# Designing a nanobody against antibiotic biosynthesis monooxygenase

The target is antibiotic biosynthesis monooxygenase from Alphaproteobacteria.

Target sequence: MIIVNGKIETGTAEDIERVSAALRARMERTRQEPGCIDYSFAIEVGAPNVMHVLEKWESEDALNTHLQVPDEAFSQAIATANVKSASIIAYTATGERVLR

Starting nanobody, numbered sequentially along the chain: QVQLQESGGGLVQAGGSLRLSCAASERTVILGQVGWFRQAPGREREFLAQIDIGYGIPYYAESVKDRTTISRDNAKNTVYLEMNNLNADDTGIYFCAAIRRGTSLEDGVADYWGQGTQVTVSS

Modelled complex:
Amino acid sequence: MIIVNGKIETGTAEDIERVSAALRARMERTRQEPGCIDYSFAIEVGAPNVMHVLEKWESEDALNTHLQVPDEAFSQAIATANVKSASIIAYTATGERVLR
Amino acid sequence: QVQLQESGGGLVQAGGSLRLSCAASERTVILGQVGWFRQAPGREREFLAQIDIGYGIPYYAESVKDRTTISRDNAKNTVYLEMNNLNADDTGIYFCAAIRRGTSLEDGVADYWGQGTQVTVSS
């Protein structure tokens, strides 16, 4: 099982709002892909120019297949978001337990 | 082991454009960042640009950002560099580099390096 955790900082909150339709479309399409368990963009409380990426994939193969799906519209949109920094990291999870 | 192969170098007229390709021997999606460097004769290797493979977020060196575009095509396992308005100072060997983990190639530390492709700008 693969967990992806990312943090993206834009210049302003309006930079994220400007691309929000592309973000929603990406989430809707990706959630339909084989092996996608969770896929979300979320705004950081108290920092409206900071967005978190939360993904969960059944396997590394599912994630790798997703990354090969063409999404030129998303790539073009995210290039306009005035991104100042980004860190997106995949982790191999060996187990999970329910806390709530 | 990932092998990187640059192509698209050669002779270019001043004011013209270069368009380079970096092909990976394995799927690029196993890499975090792929980027480009160049080395002019008698100078140290210089960072130009990098792109995040997963999301396609580009990052450019300040000196070239106004005339440079990096892009990727994960279906073809290839990263591209385009640079416009070339001048003689752009002459050098252009290298593709990649890192599996990490967020930056800018300090010149990479897991994989290509052999380089020569670009020569004539007046």

All structures and binding effects described here are computed predictions, not measurements.

## Step 1: Tyr55Asp

Tyr55Asp exchanges an aromatic ring in the binder's CDR2 loop for a short, negatively charged side chain. The starting design has no reliable placement on the target, so Tyr55 has no assignable partners. The verdict is reduced predicted binding. The variant cannot be placed either, leaving lost bulk and added charge as possible causes.

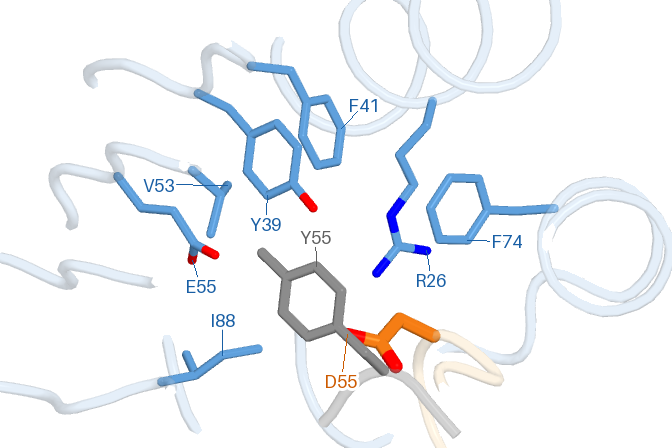
Tyr55Asp near target Arg26, Glu55 and Phe74, with the old side chain gray, the new one orange and target residues blue. Here and below, any dashes link polar atoms that lie close in one sampled model; the text counts only contacts that most of the models share.

## Step 2: Tyr55Phe + Ile57Arg

These CDR2 replacements remove a hydroxyl and put a positive charge in place of a branched hydrocarbon. The variant is dropped, as it is predicted to bind worse than the start. Its position remains uncertain, and neither replacement can be blamed alone.

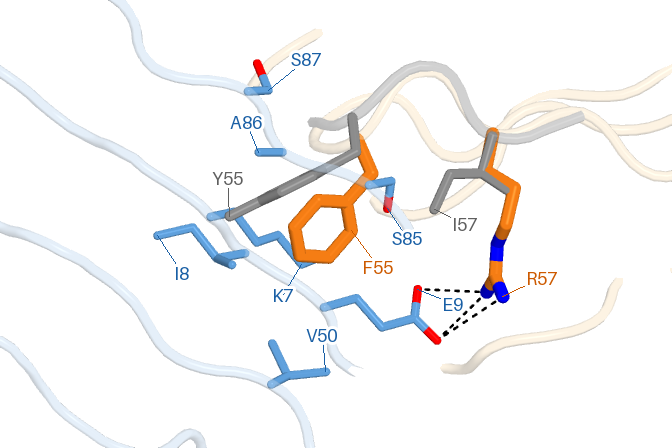
Tyr55Phe + Ile57Arg near target Lys7, Ile8 and Glu9, with the old binder overlaid on the new pose.

## Step 3: Tyr55Glu + Ile57Leu

Binder position 55 receives an acid, while position 57 stays hydrophobic but branches differently. This binder is a weaker predicted hit than the start. No trustworthy contacts explain why, although the result echoes Tyr55Asp and suggests that an acid suits position 55 poorly.

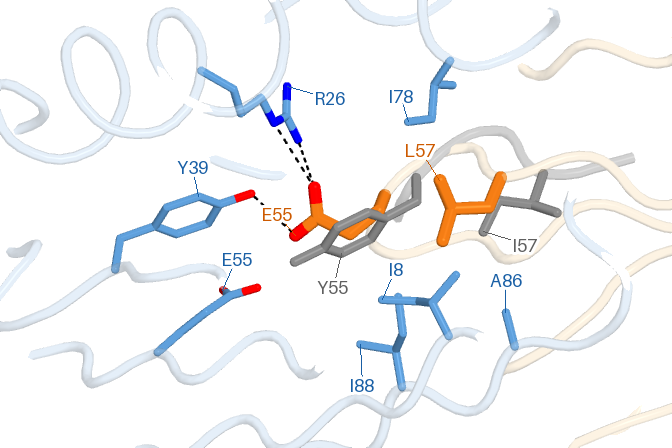
Tyr55Glu + Ile57Leu among target Ile8, Arg26, Glu55 and Ile78.

## Step 4: Thr103Asp + Glu106Lys

In the binder's CDR3, one replacement adds a negative charge and the other turns a negative charge positive. Predicted binding is essentially unchanged, and no clear pose emerges. The replacements may each matter little, or they may cancel.

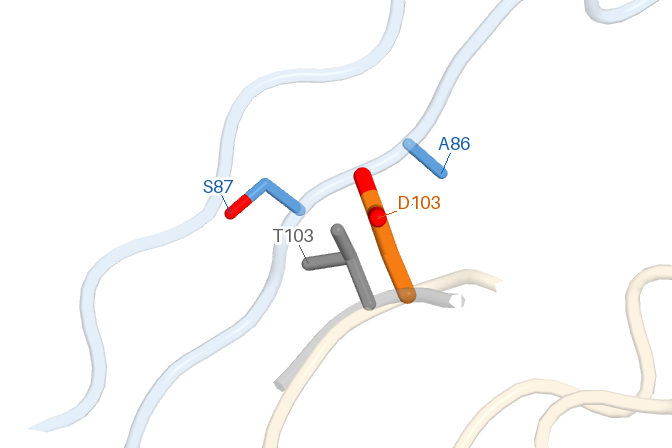
Thr103Asp beside target Ala86 and Ser87.

## Step 5: Arg27Glu

Arg27Glu reverses a charge in the binder's CDR1. The variant shows no real gain or loss in predicted binding. With the nanobody still unplaced, this says little about what the arginine could do in a defined interface.

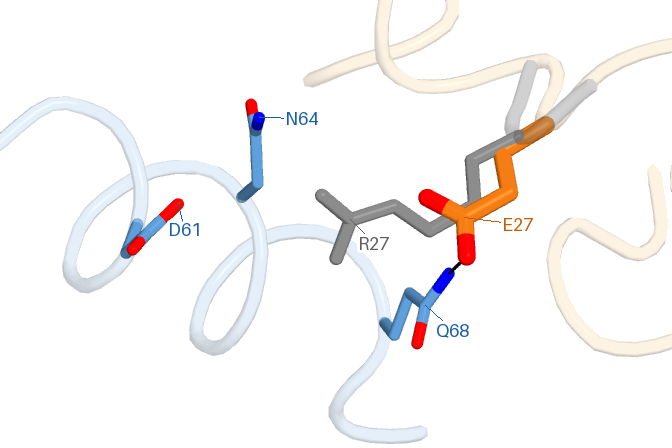
Arg27Glu near target Asp61, Asn64 and Gln68.

## Step 6: Gln33Ala

Gln33Ala trims a polar CDR1 side chain to a methyl group. The binder is a comparable predicted hit to the start, again without a settled pose. The amide appears dispensable in this setting.

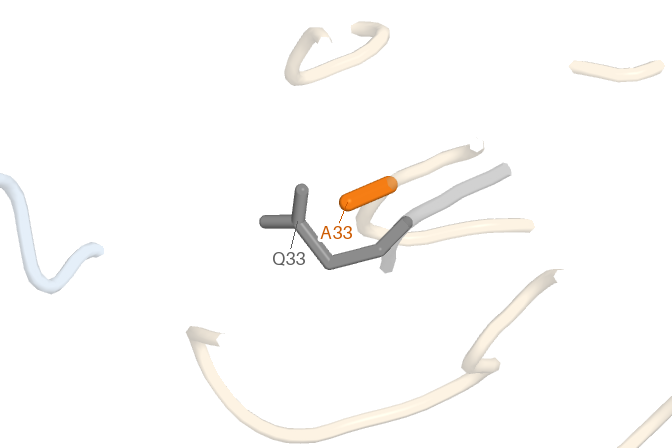
Gln33Ala, with no target residue near enough to draw.

## Step 7: Tyr55Trp

Tyr55Trp enlarges the aromatic side chain in CDR2. The computed verdict is about the same binding. Contacts remain unassignable, but tolerance of tryptophan, set against the loss with aspartate, suggests that this binder position prefers a large, uncharged ring.

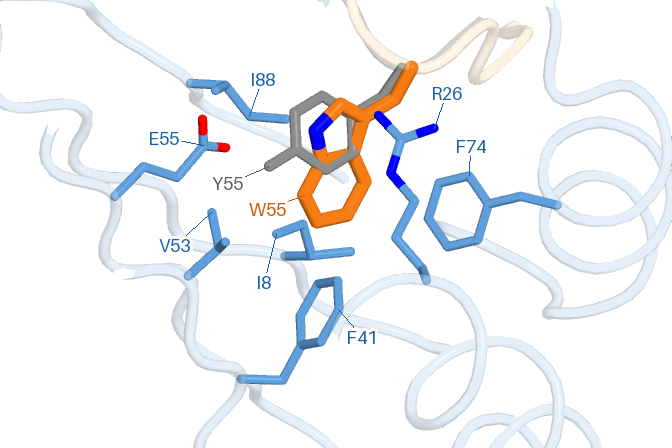
Tyr55Trp among target Ile8, Phe41, Glu55 and Phe74.

## Step 8: Thr103Asn

Thr103Asn swaps a hydroxyl-bearing CDR3 side chain for an amide. The variant is predicted to bind about as well as the start and still lacks a dependable pose. Neither replacement tried at this position reveals a preference.

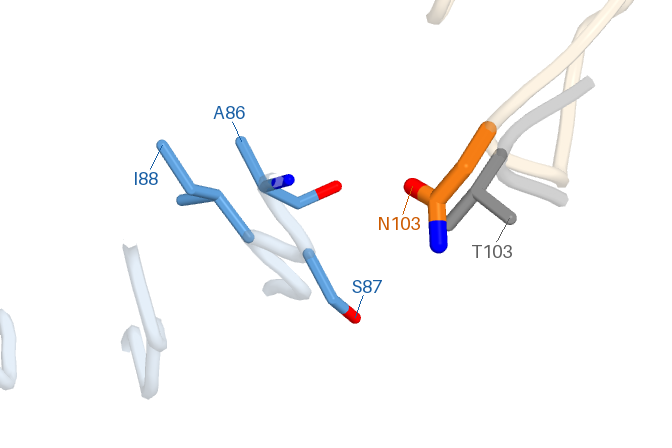
Thr103Asn beside target Ala86, Ser87 and Ile88.

## Step 9: Gly54Thr + Ile57Gly

This pair adds a branched side chain at binder position 54 and removes one at 57. The result is a weaker predicted hit than the start. Moving a glycine may alter the shapes CDR2 can adopt, but there are no reliable contacts to test that idea.

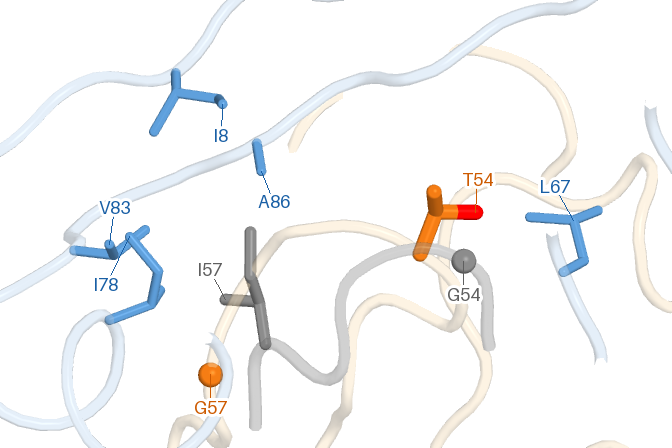
Gly54Thr + Ile57Gly near target Ile8, Leu67, Ile78 and Val83.

## Step 10: Gln33Glu + Gly56Ser

The binder gains an acid in CDR1 and a small hydroxyl-bearing side chain in CDR2. The verdict is little change in predicted binding, with the pose still unresolved. The starting sequence remains the best design so far.

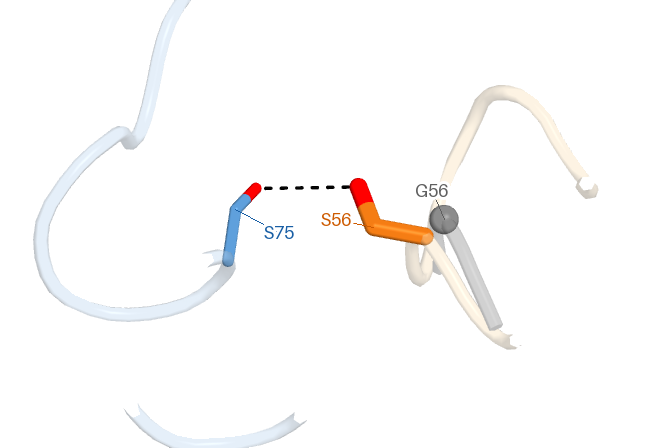
Gly56Ser beside target Ser75.

## Step 11: Gly54Phe

Gly54Phe puts an aromatic ring on a CDR2 residue that has no side chain and no assignable contacts. The variant is a keeper: it is predicted to bind better and becomes the best design so far.

The model now settles on a pose, with binder Phe54 resting against target Leu67, in a helix, and Ile88, in a strand. Covering these hydrophobic side chains probably gives the loop an anchor that glycine cannot supply.

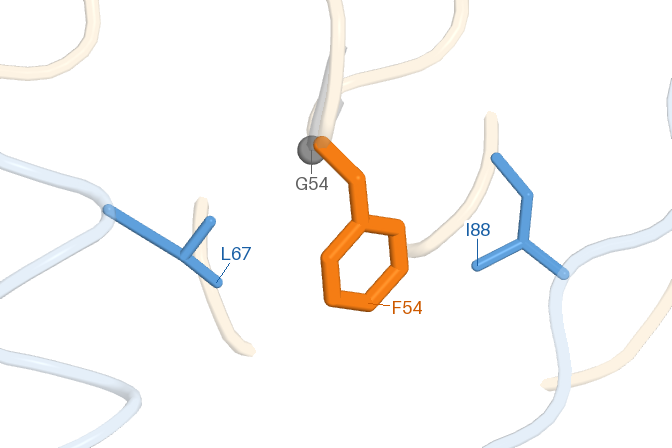
Gly54Phe with target Leu67 and Ile88.

## Step 12: Ile53Leu + Gly56Ser

These replacements lie on either side of binder Phe54. Beforehand, Ile53 has no consistent target contact, and Gly56 only grazes target Ile78. The new binder is a far stronger predicted hit than the best design so far, and both replacements carry forward.

Ser56 lies against target Ser75 and hydrogen-bonds to it, while Leu53 just brushes target Leu67. CDR1 changes too: the backbone of binder Arg27 bonds to target Asn64, and binder Ile30 meets target Glu60 and Leu63. Target Leu67 loses its contact with binder Val29 and its backbone hydrogen bond with binder Asn74. The gain may reflect both the serine's bond and a reseating of the loops, but this step cannot divide the credit.

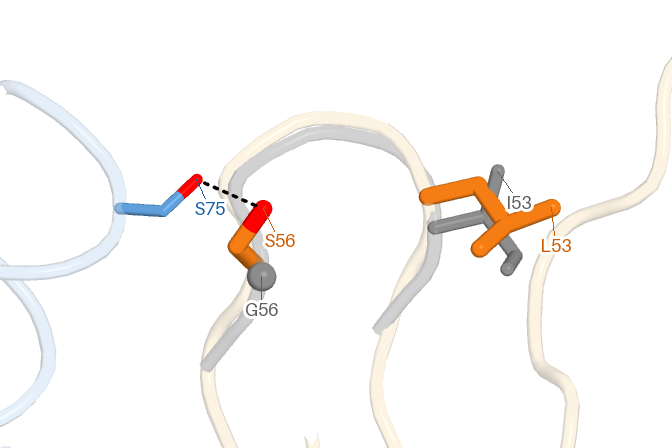
Ile53Leu + Gly56Ser with target Ser75.

## Step 13: Arg27Ser

Arg27Ser shortens a CDR1 residue that rests on target Gln68 and makes backbone hydrogen bonds to target Asn64 and Gln68. The verdict is greatly reduced predicted binding.

Ser27 scarcely reaches target Gln68. Binder Ile30 also loses target Leu67, and binder Phe54 loses target Val4. The long arginine side chain probably steadies its own backbone against the helix. Arg27Glu may have been tolerated earlier because that design had no defined interface to disturb.

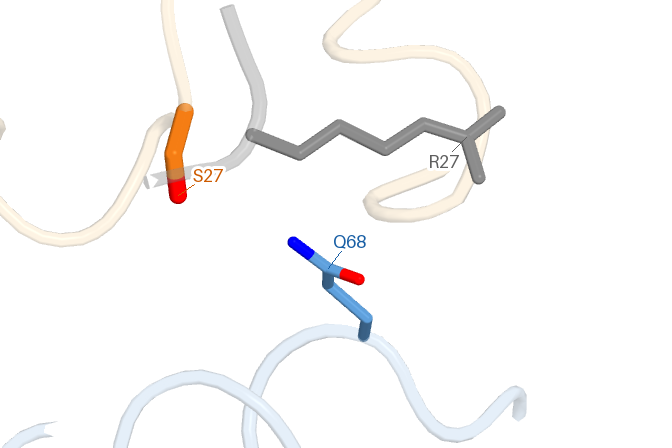
Arg27Ser beside target Gln68.

## Step 14: Phe54Leu

Phe54Leu substitutes a smaller hydrophobic group for a ring that touches target Val4, Leu63, Leu67 and Ile88. The residue's backbone also hydrogen-bonds to target Arg26. This variant is dropped, with far worse predicted binding.

Leu54 keeps the backbone bond but packs only against target Leu67. Binder Tyr55 picks up target Phe41 and Phe74, yet binder Asp52 loses target Ile88, and binder Arg27 loses its bond to target Asn64 and its packing on Gln68. Leucine apparently cannot span the patch from helix to strands as the broad ring does.

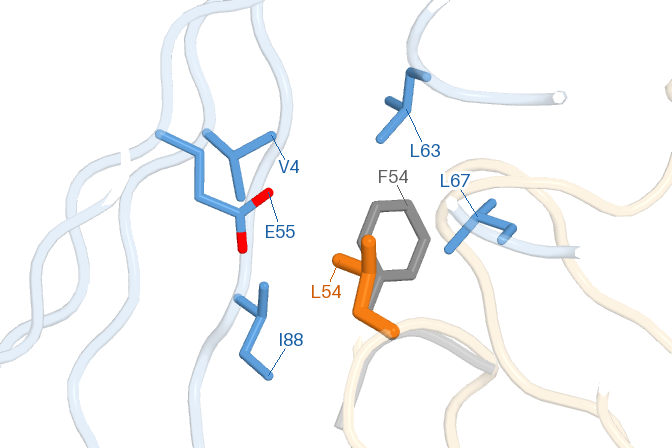
Phe54Leu among target Val4, Leu63, Leu67 and Ile88.

## Step 15: Asp52Glu

Asp52Glu keeps the charge but adds a methylene group to a CDR2 residue lying against target Ile88. The binder is a far weaker predicted hit than the best design so far.

It can no longer be placed reliably, so there are no new contacts to inspect. Since the charge is the same, length and geometry are the likely problem: glutamate may crowd the interface or distort the loop.

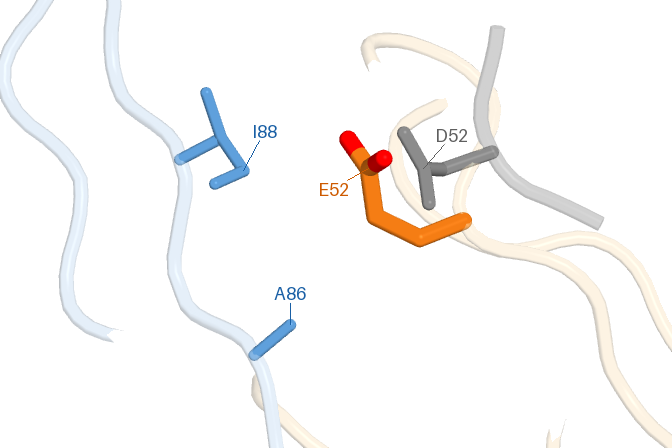
Asp52Glu near target Ala86 and Ile88.

## Step 16: Leu53Ala

Leu53Ala removes most of a binder side chain that makes only glancing contact with target Leu67. The verdict is a large fall in predicted binding.

Ala53 retains that faint contact, so the local picture does not explain the result. Farther away, binder Arg27 loses its bond to target Asn64, binder Ile30 leaves target Glu60 and Leu63, and binder Asn74 regains its bond to the target Leu67 backbone. This undoes much of the rearrangement in step 12, suggesting that leucine helps position the neighboring loop.

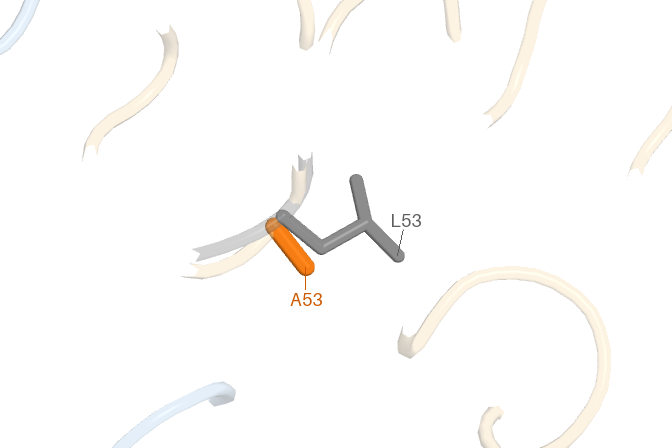
Leu53Ala, with no target residue close enough to show.

## Step 17: Ser56Gly

Ser56Gly restores the original glycine at a binder position that touches and hydrogen-bonds to target Ser75. The variant is predicted to bind worse and is dropped.

Gly56 merely skims target Ile78. Binder Tyr55 and Ile57 gain target Phe74 and Ile78, respectively, and binder Asn74 bonds to the target Leu67 backbone, but CDR1 loses interactions with target Glu60, Asn64 and Gln68. Because Leu53 stays, this step isolates a contribution from serine, plausibly through its hydrogen bond or a less flexible backbone. The flat result in step 10 suggests that this benefit needs an established pose.

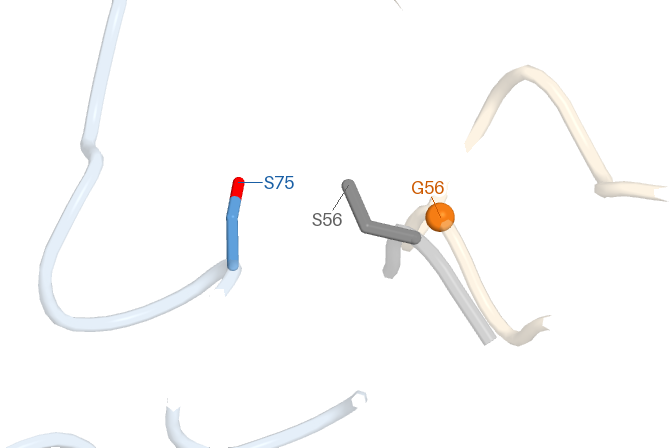
Ser56Gly beside target Ser75.

## Step 18: Arg101Asn

Arg101Asn puts a shorter, neutral side chain at a CDR3 position with no persistent target contact. This binder is a stronger predicted hit than the best design so far and replaces it.

Asn101 has no steady partner either, so direct contacts do not explain the gain. Binder Tyr55 now meets target Phe74, and binder Ile57 meets target Ile78, which hints at an indirect effect on how CDR2 sits.

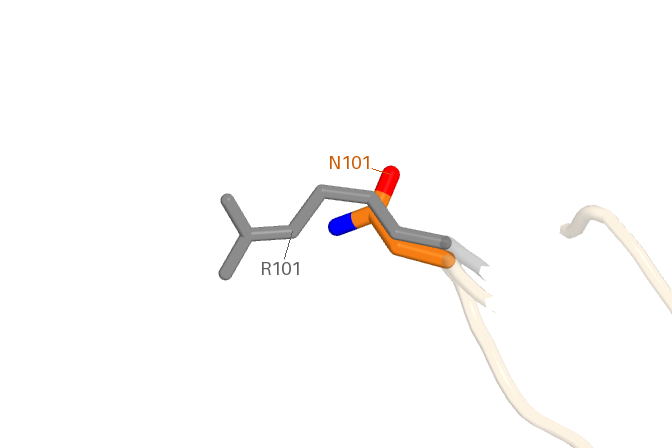
Arg101Asn, with no target residue within drawing range.

## Step 19: Asp52Ile + Tyr55Asp

This pair removes an acid at binder position 52 and introduces one at 55. Asp52 rests on target Ile88. Tyr55 touches target Gly6, Ile8, Val53, Glu55, Phe74 and Ile88, and hydrogen-bonds to that glutamate. The verdict is sharply reduced predicted binding, and the pair is discarded.

No reliable pose survives. Asp55 would probably leave a largely hydrophobic pocket unfilled and bring a negative charge near target Glu55. Binder position 52 is also sensitive, however, so either replacement could be responsible.

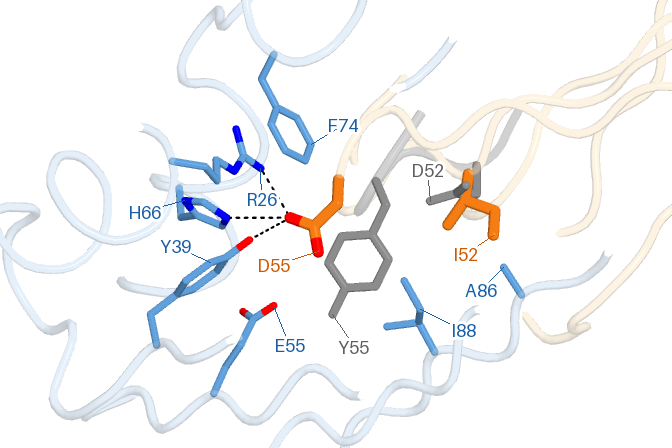
Asp52Ile + Tyr55Asp near target Arg26, Glu55, Phe74 and Ile88.

## The final design: Ile53Leu + Gly54Phe + Gly56Ser + Arg101Asn

The best design overall comes from step 18. It is predicted to bind far better than the start, with a confidently modelled interface.

Final sequence: QVQLQESGGGLVQAGGSLRLSCAASERTVILGQVGWFRQAPGREREFLAQIDLFYSIPYYAESVKDRTTISRDNAKNTVYLEMNNLNADDTGIYFCAAIRNGTSLEDGVADYWGQGTQVTVSS

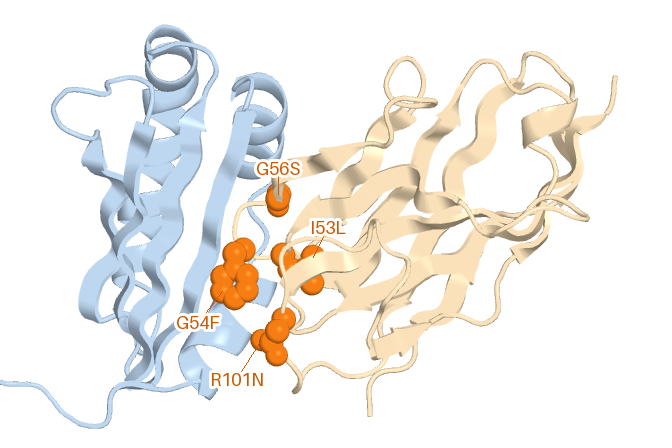
The final complex, with the target pale blue, the binder pale orange and side chains that differ from the start as orange spheres.

## What this target wants from a binder

The predictions favor a CDR2 that covers the hydrophobic surface formed by the target's strands and helices. Binder Phe54 bridges target Val4, Leu63, Leu67 and Ile88. Binder Tyr55 combines a broad ring with a hydrogen bond to target Glu55, and binder Ile57 covers target Ile8, Ile78 and Val83. Around this core, the models prefer the binder's short Asp52, a bulky Leu53 and a Ser56 that bonds to target Ser75.

In CDR1, the long Arg27 and hydrophobic Ile30 hold the target helix carrying Glu60 through Gln68. Binder framework residues Asn74 and Ala75 meet the target from Gln68 to Pro70, though neither they nor Ile30 are varied. In CDR3, asparagine is favored over arginine at 101, apparently indirectly.

The predictions argue against shrinking binder positions 27, 53 or 54, lengthening the acid at 52, placing an acid at 55, or returning 56 to glycine.